# Mutations in a nanobody against an AIM24 family protein

The target was an AIM24 family protein from Acidobacteriota, possibly a single domain of it. The site comprised several β-strands, nearby loops and part of a helix.

Target sequence: MTRHENEVFENQHVVLDEGVFVNCTFKNCSLEYAGGDVYVQNCTGEGCQLVWRGAAQRTVFLLQGLGLMVAPAPPAGAQPASRVQ

Starting nanobody (VHH, 125 residues): QVQLVESGGGLVQAGGSLRLSCAASGFTFDLYEMAWFRRAPGKEREFVAAISLFLGMVNYADSVKGRFTISRDHAKNTVSLQMNSLRPEDTAVYYCAAKRVSPNSRLFGLDYDYWGQGTRVTVSA

The predicted pose of the binder on its target:
Amino acid sequence: MTRHENEVFENQHVVLDEGVFVNCTFKNCSLEYAGGDVYVQNCTGEGCQLVWRGAAQRTVFLLQGLGLMVAPAPPAGAQPASRVQ
Amino acid sequence: QVQLVESGGGLVQAGGSLRLSCAASGFTFDLYEMAWFRRAPGKEREFVAAISLFLGMVNYADSVKGRFTISRDHAKNTVSLQMNSLRPEDTAVYYCAAKRVSPNSRLFGLDYDYWGQGTRVTVSA
Repeated sequence: MTRHENEVFENQHVVLDEGVFVNCTFKNCSLEYAGGDVYVQNCTGEGCQLVWRGAAQRTVFLLQGLGLMVAPAPPAGAQPASRVQ
Repeated sequence: QVQLVESGGGLVQAGGSLRLSCAASGFTFDLYEMAWFRRAPGKEREFVAAISLFLGMVNYADSVKGRFTISRDHAKNTVSLQMNSLRPEDTAVYYCAAKRVSPNSRLFGLDYDYWGQGTRVTVSA
């Protein structure tokens, strides 16, 4: 595993798989994850985008498509998917 | 549907601390990003802090860095905001918000799909 500690990543494509990130800052990065081992502790992000690959990508799509987004009927007065009403 | 319920608001003196909690319910997986926003009297709603539930990465507004800490409880699907060194300027209604992370989605964007009812925090001088 590749170790990163107290680093700042800016405007980069960062592969998370097999990485250790401790006290790191990510600014305007693409963060790729394909399902490998990753350890993240006390990291901050700003303007970053997740890029899913391989099995991770397929797993994300499968979970979304299988109705994991479909909840039981909401209680009366549940907030709509919009700004405060 | 995801439903968000805030708790932990109240009245506290300047310099004090409060801990807010947001409980998420519904069929939600760790593919959500959750955030706290606040609306002070006479102001627009502003961003406070966010956490990616998948990675545990966090982002803070400059006005609260070093004073507020956002955290998650993976087992209970809750997100907390520990607010220390409170100031009268922190007086607001605090809202929990959530959005689904999708492929190539931007982390910590300001467009959130689900909103709680809010919990009032009053910080007296």

All structures and effects on binding came from computation, not experiment. Numbering is sequential along each chain, not by an antibody scheme. Mutations were always in the binder, made on the parent sequence, meaning the best design so far.

## Trial 1

The mutations were Thr28 to Ser in CDR1 and Pro103 to Arg, Asn104 to Gln and Leu107 to Ile in CDR3. The starting binder had no reliable placement from which to read contacts. The predicted verdict was destabilizing for binding. The variant's placement was also uncertain, leaving no structural explanation.

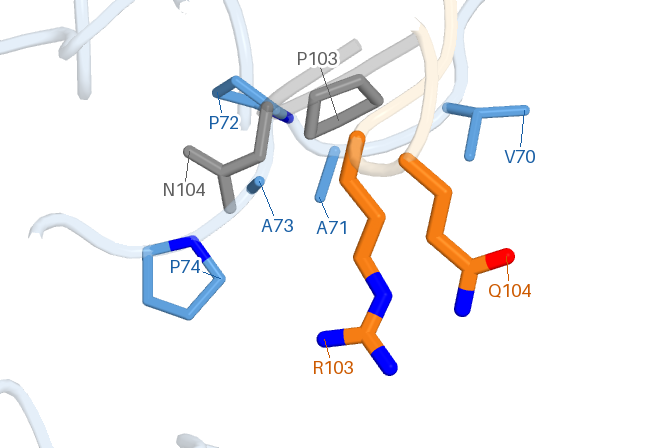
Pro103 to Arg and Asn104 to Gln (old side chains gray, new orange) near target Val70 to Pro74 (blue), with the old binder overlaid on the new pose. Throughout, dashed lines are the polar contacts of just the one model drawn; the text goes by what most predictions agree on, which may be fewer bonds.

## Trial 2

Leu31 to Pro (CDR1), Met57 to Ile (CDR2) and Leu110 to Tyr (CDR3) were made on the same unplaced binder. Incorporating them was predicted to boost affinity greatly, and this became the parent sequence.

A defined pose appeared, with Pro31 against target Trp52 and Ile57 against target Phe26, Cys43 and Thr44. Tyr110 had no consistent partner. Compact nonpolar side chains plausibly suited those aromatic surfaces, although no mutation was isolated.

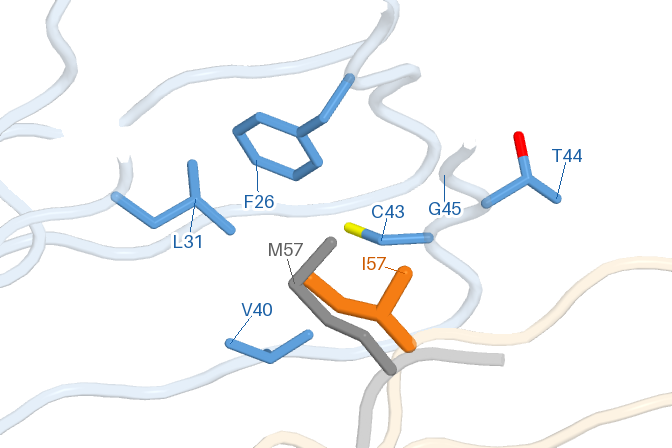
Met57 to Ile near target Phe26, Cys43 and Thr44.

## Trial 3

Arg100 to Asp replaced a CDR3 residue that rested on target Val70. In the modelled complex, the variant bound less favorably than the parent sequence.

Asp100 only grazed target Met69. The binder shifted, gaining contacts with target Leu50, Trp52 and Val60 but losing CDR1's hydrogen bonds to target Leu68 and Val70. Short, acidic aspartate probably could not reproduce arginine's packing.

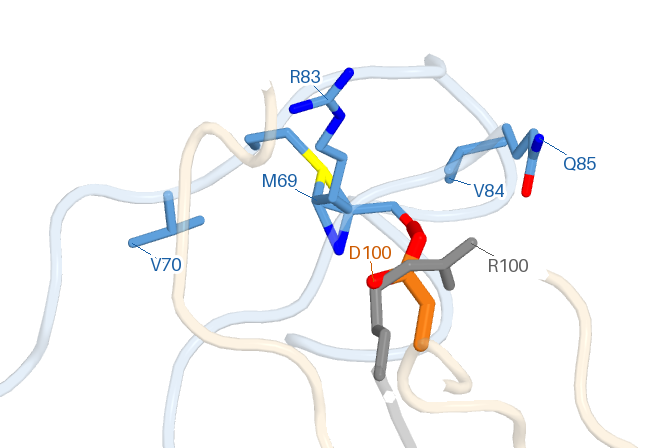
Arg100 to Asp near target Met69 and Val70.

## Trial 4

Arg100 to Leu put a nonpolar residue at the same contact with target Val70. The predicted association seemed to deteriorate.

Leu100 settled on target Met69, and the binder again moved and lost those CDR1 hydrogen bonds. Hydrophobicity was apparently no substitute for arginine's reach or charge.

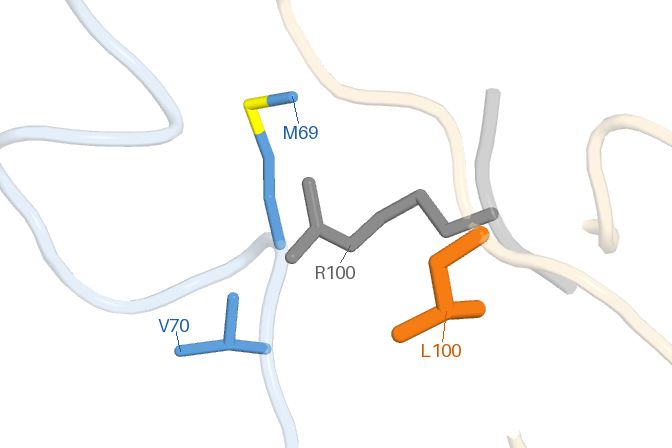
Arg100 to Leu near target Met69 and Val70, with the old binder overlaid on the new pose.

## Trial 5

Thr28 to Ala, Leu55 to Tyr and Ile57 to Met were combined. Thr28 had brushed target Leu68 and Val70, Leu55 (CDR2) had met target Leu16 and Leu50, and Ile57 had covered the target's Phe26 patch. With these introduced, predicted binding declined sharply.

No dependable pose remained. Crowding by tyrosine or the loss of isoleucine's branched shape may have contributed.

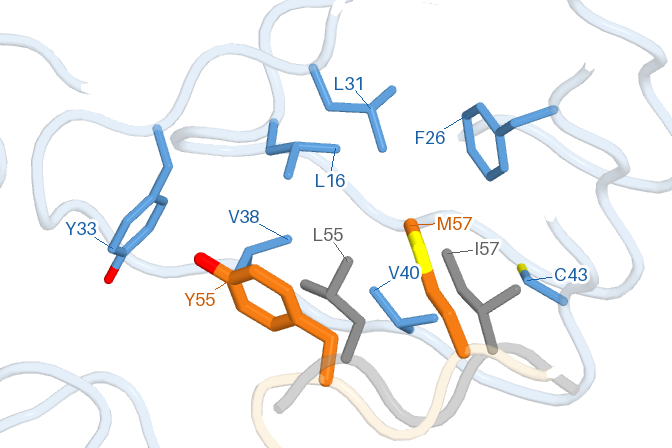
Ile57 to Met and Leu55 to Tyr near target Leu16, Phe26 and Cys43.

## Trial 6

Asp30 to Tyr, Ile57 to His, Arg100 to Tyr and Arg106 to Gln were evaluated. Asp30 had touched target Met69 and hydrogen-bonded to the Val70 backbone, while the others had contacted the target's Phe26 patch, Val70 and Gly47, respectively. This binder was predicted to bind far more weakly.

It could not be placed reliably, and changes in all three loops obscured the cause.

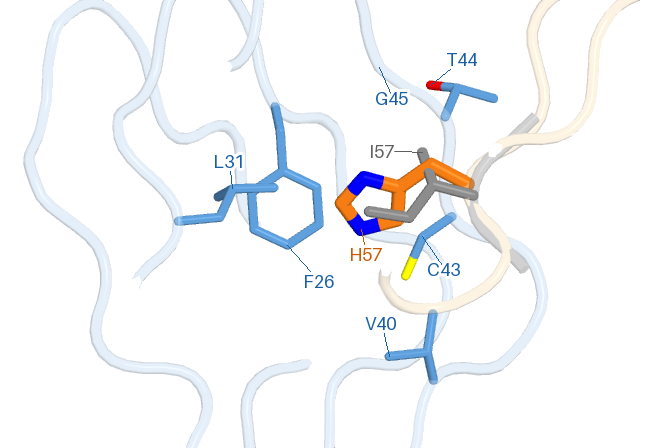
Ile57 to His near target Phe26, Cys43 and Thr44, with the variant overlaid on the earlier pose.

## Trial 7

Asp30 to Ser and Arg100 to Leu, both beside target Val70, accompanied Val58 to Thr and Asn59 to Tyr. In CDR2, Val58 had paired its backbone with target Cys43 and Gly45, and Asn59 had hydrogen-bonded to that glycine. The set was computed to be destabilizing for binding.

Thr58 kept the pairing and Tyr59 lay on target Gly45 and Glu46, but Ser30 disengaged. The pose shifted much as in trial 4, suggesting a role for Leu100.

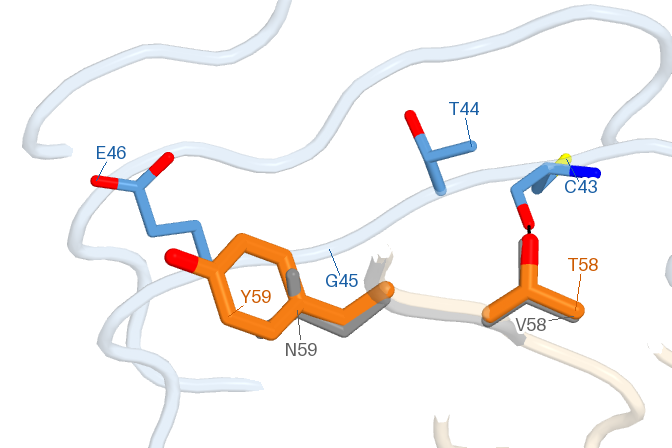
Val58 to Thr and Asn59 to Tyr along target Cys43 to Glu46, with the old binder overlaid on the new pose.

## Trial 8

Pro31 to Ala removed the ring that sat against target Trp52. The mutation was predicted to reduce affinity.

Ala31 found no lasting contact, and binder Phe29 left target Leu68 as the pose moved. Proline probably both supplied a packing surface and stiffened CDR1.

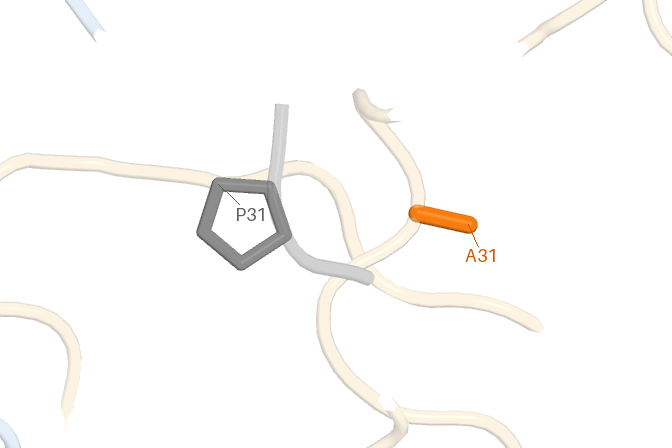
Pro31 to Ala, with the old binder overlaid on the new pose and no target residue near enough to draw.

## Trial 9

Phe29 to Met changed a CDR1 residue that leaned on target Leu68 and shared a backbone hydrogen bond with it. In the modelled complex, this variant bound far more favorably, and it became the parent sequence.

Met29 kept both interactions and also reached Leu63 in the target helix, probably because its flexible chain fitted the leucines better than a rigid ring. CDR3 gained packing against target Leu31, Cys48 and Gln49, although binder Asn59 lost its hydrogen bond.

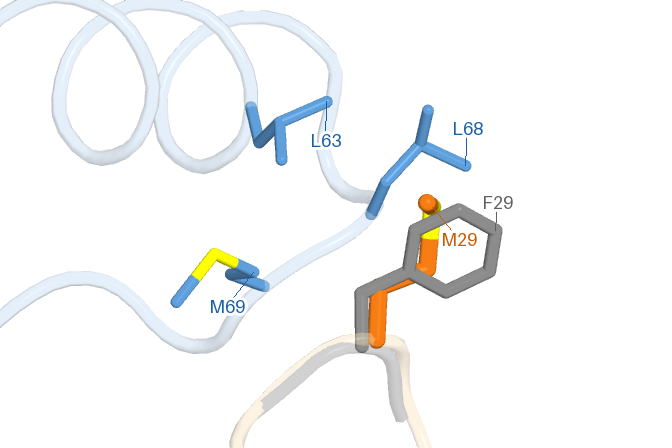
Phe29 to Met near target Leu63, Leu68 and Met69.

## Trial 10

Met29 to Phe, at those target leucines, came with Val101 to Ile and Ser105 to Thr. Val101 had touched target Leu50, and Ser105 had skimmed target Cys48 and Gln49. The predicted association deteriorated markedly.

Ile101 and Thr105 kept their predecessors' contacts, whereas Phe29 missed target Leu63 and the CDR3 gains of trial 9 vanished. The reversion was the likeliest cause.

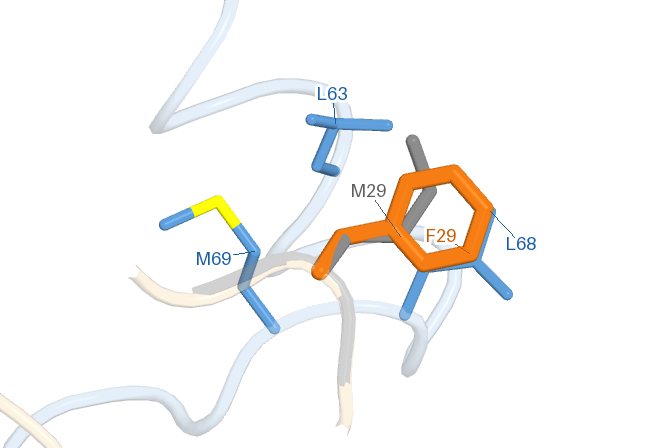
Met29 to Phe near target Leu63, Leu68 and Met69.

## Trial 11

Met29 to Ser, Arg100 to Tyr and Ser105 to Val altered contacts with target Leu63, Leu68 and Val70, and a marginal one with target Cys48 and Gln49. When they were introduced, computed binding declined steeply.

The pose became uncertain. Small, polar serine was unlikely to replace methionine's packing, but its effect was not separated.

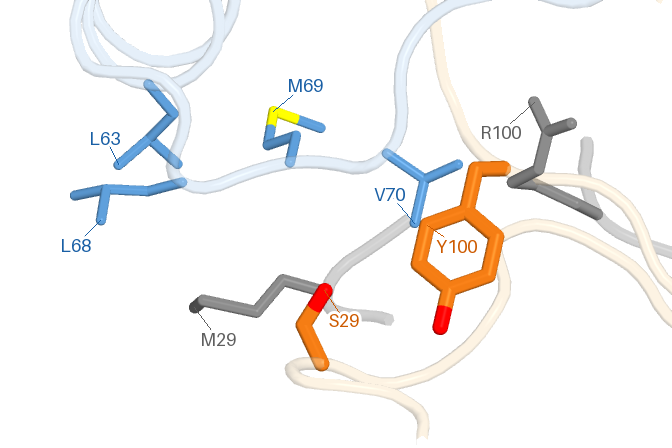
Met29 to Ser and Arg100 to Tyr near target Leu63, Leu68 and Val70.

## Trial 12

Asp30 to Gln, Phe54 to Val, Leu55 to Tyr and Ser105 to Val were evaluated. Phe54 had lain against target Tyr33, Leu50 and Trp52, Leu55 against target Leu16, and Asp30 against target Met69 and Val70. Ser105 was peripheral. This binder was expected to bind much more weakly.

No trustworthy pose emerged. Losing aromatic packing in CDR2 was one possible reason.

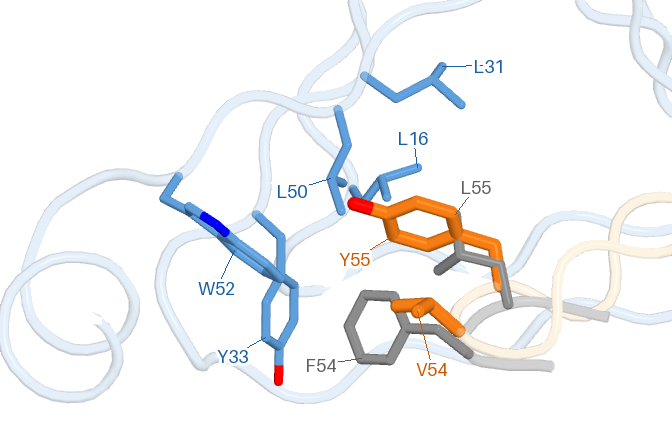
Leu55 to Tyr and Phe54 to Val near target Leu16, Tyr33 and Trp52, with the variant overlaid on the earlier pose.

## Trial 13

Arg106 to Leu changed the CDR3 residue lying over target Gly47. The predicted verdict was strongly destabilizing for binding.

This mutation alone left the binder without a reliable placement. The modest contact did not explain so large an effect, though arginine's length or charge may have mattered.

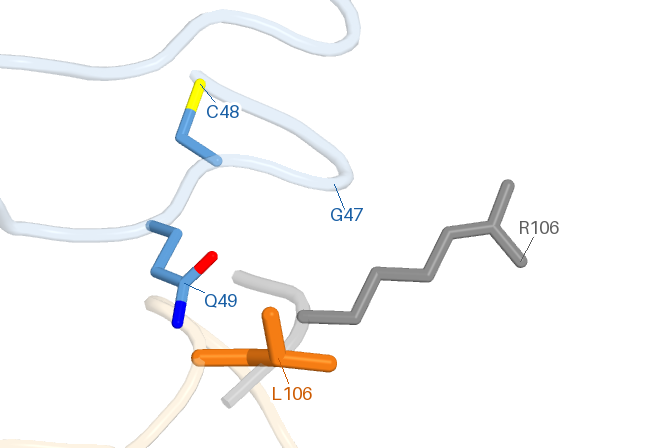
Arg106 to Leu near target Gly47, Cys48 and Gln49.

## Trial 14

The mutations were Thr28 to Ile, Phe54 to Leu, Leu55 to Val and Phe108 to Leu. The first three positions had sat by target Leu68, Trp52 and Leu16, respectively, and Phe108 had spanned target Leu31, Gly45, Glu46 and Cys48. Incorporating them was predicted to reduce affinity greatly.

Ile28 engaged target Leu68, but Leu54 lost target Leu50, Val55 made only glancing contact and Leu108 retained only target Gly45. The pose shifted, perhaps because the smaller side chains underfilled the interface.

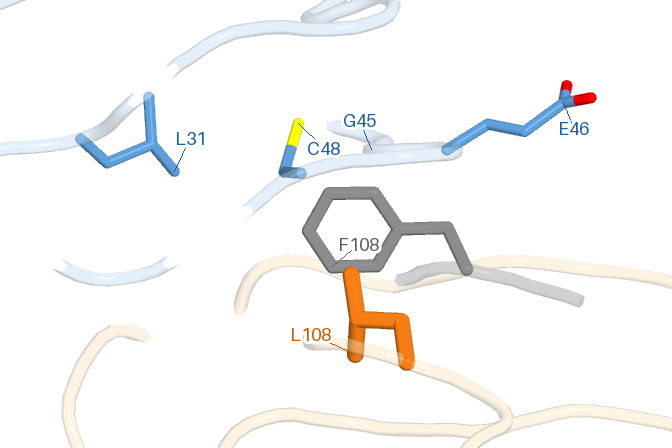
Phe108 to Leu near target Leu31, Gly45, Glu46 and Cys48.

## Trial 15

Ser52 to Phe, Val101 to Ile, Ser105 to Thr and Leu107 to Ile were combined. The serines had made little or no contact, and Val101 had touched target Leu50. Leu107 had paired its backbone with target Gly47 and Cys48 while resting on Cys48 and Gln49. The modelled variant bound more favorably and became the parent sequence.

Phe52 only brushed target Leu50, and the other three kept their contacts. Elsewhere, binder Asn59 and Phe108 gained hydrogen bonds to the target backbone and binder Pro103 reached target Trp52, while some other packing was lost. The benefit may have come from subtle loop adjustments, with no single mutation identifiable as the source.

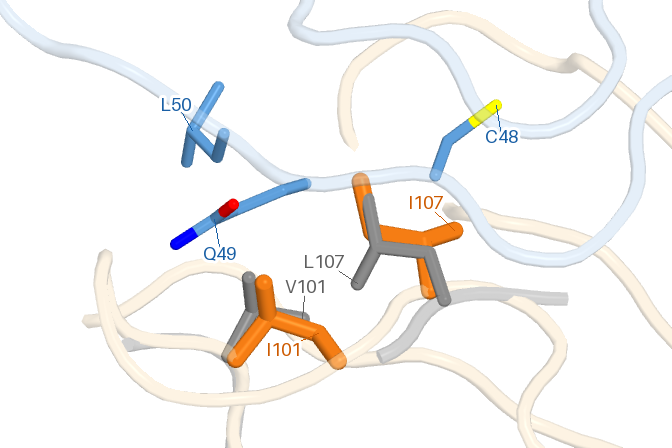
Leu107 to Ile and Val101 to Ile near target Cys48, Gln49 and Leu50.

## Trial 16

Met29 to Leu and Ile57 to Val, at the target's leucine pair and Phe26 patch, accompanied Tyr110 to Arg. Tyr110 by now touched and hydrogen-bonded to target Glu46. The predicted association deteriorated substantially.

Leu29 lost target Leu68, Val57 lost target Phe26, and Arg110 formed no steady contact despite its complementary charge. Shorter reach at 29 and 57 plausibly contributed.

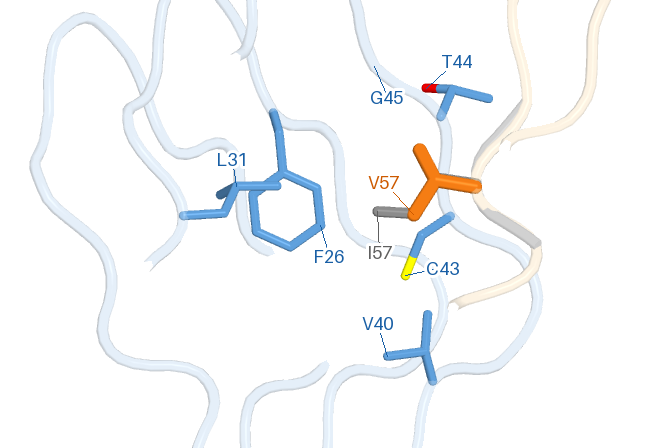
Ile57 to Val near target Phe26, Cys43 and Thr44.

## Trial 17

Met29 to Ser, at the target's leucine pair, joined Val58 to Thr, Asn59 to Tyr and Ile107 to Leu, at positions hydrogen-bonded to the target backbone between Cys43 and Cys48. With these introduced, predicted binding fell sharply.

Ser29 detached, Leu107 lost the bond to target Gly47, and binder Pro31 and Phe54 shifted off target Trp52. Removing the methionine anchor was a likely contributor.

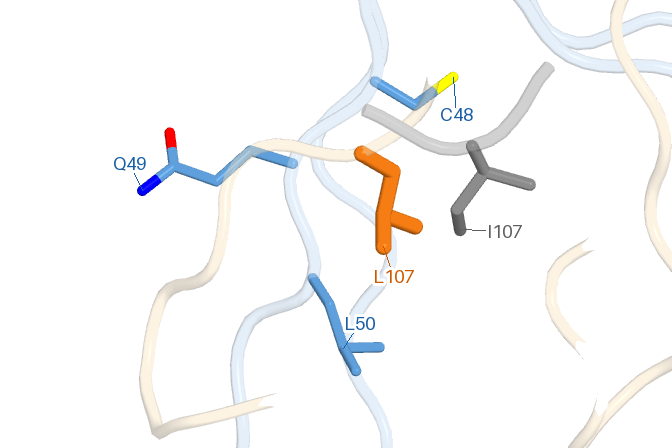
Ile107 to Leu near target Cys48, Gln49 and Leu50.

## Trial 18

Ile57 to Leu, Arg100 to Trp and Ile107 to Leu were evaluated, at contacts with the target's Phe26 patch, Val70 and Gly47 to Gln49, respectively. This binder was computed to bind far more weakly.

Leu57 retained its patch, but Trp100 moved to target Ala71 and Pro72, and CDR1 lost contacts with target Leu68 and Met69. The shift echoed earlier replacements of Arg100, tentatively implicating that position.

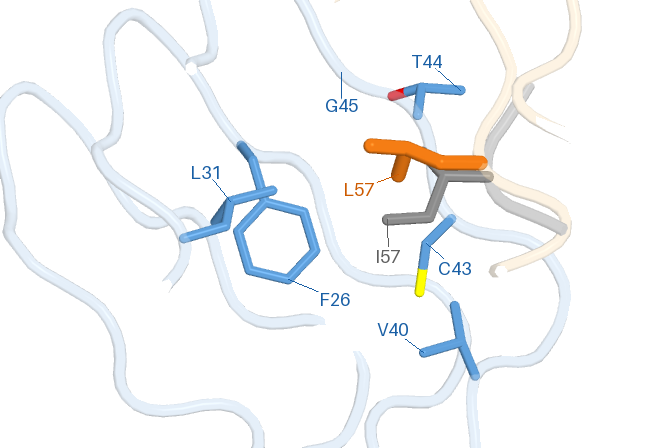
Ile57 to Leu near target Phe26, Cys43, Thr44 and Gly45.

## Trial 19

Met29 to Ser, Ile57 to Leu and Ile107 to Leu revisited the target's leucine pair, Phe26 patch and Gly47 to Gln49 stretch, while Gly109 to Ser changed a position without steady contact. The predicted verdict was strongly destabilizing for binding.

Ser29 scarcely reached target Leu68, Leu107 lacked the bond to target Gly47, and Ser109 stayed unengaged. Binder Asp30 and Pro31 lost their contacts as the pose moved, again suggesting a loosened CDR1.

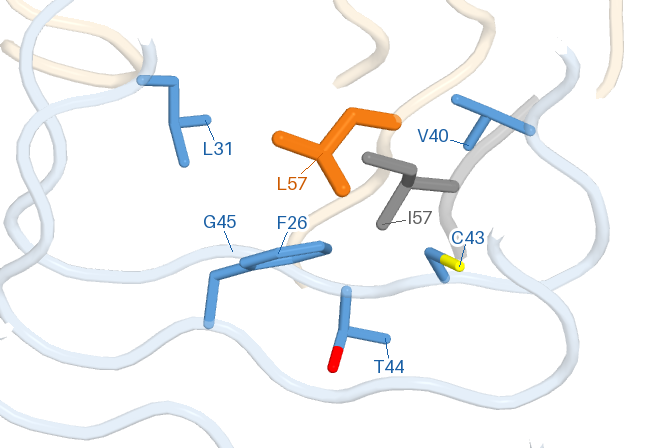
Ile57 to Leu beside target Phe26, Val40 and Cys43.

## The best design and what the target favors

The trial 15 variant ranked highest, with a confidently modelled interface and far better predicted binding than the start. It carried Phe29 to Met, Leu31 to Pro, Ser52 to Phe, Met57 to Ile, Val101 to Ile, Ser105 to Thr, Leu107 to Ile and Leu110 to Tyr.

Final sequence: QVQLVESGGGLVQAGGSLRLSCAASGFTMDPYEMAWFRRAPGKEREFVAAIFLFLGIVNYADSVKGRFTISRDHAKNTVSLQMNSLRPEDTAVYYCAAKRISPNTRIFGYDYDYWGQGTRVTVSA

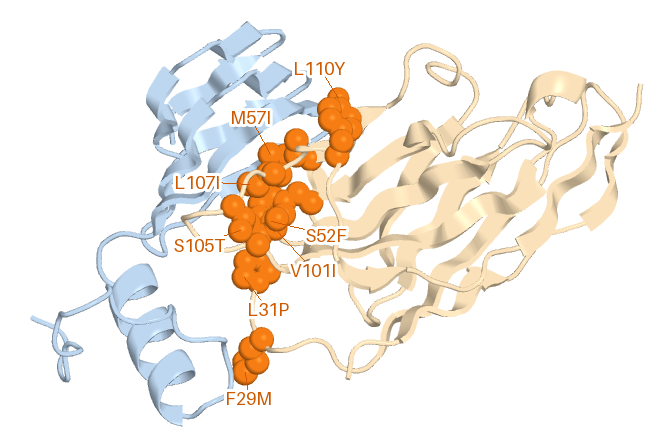
The final complex, with the target pale blue, the binder pale orange and side chains differing from the start as orange spheres.

The predictions favored a binder that hydrogen-bonded to the target backbone from Cys43 to Cys48, through binder residues 58, 59 and 106 to 108, while also holding the target's Leu68 to Val70 loop. Single mutations supported flexible, nonpolar Met29 against target Leu63 and Leu68, rigid Pro31 against target Trp52, and long arginines at 100 and 106 against target Val70 and Gly47.

Less directly, combined mutations favored Asp30 for hydrogen bonding to target Val70, aromatic residues at 54, 108 and 110, Leu55 against target Leu16, and branched isoleucines at 57 and 107. The predictions argued against replacing either arginine, placing serine or phenylalanine at 29, or shrinking the hydrophobic contacts. New contacts elsewhere did not compensate when CDR1 lost its hold on the target loop.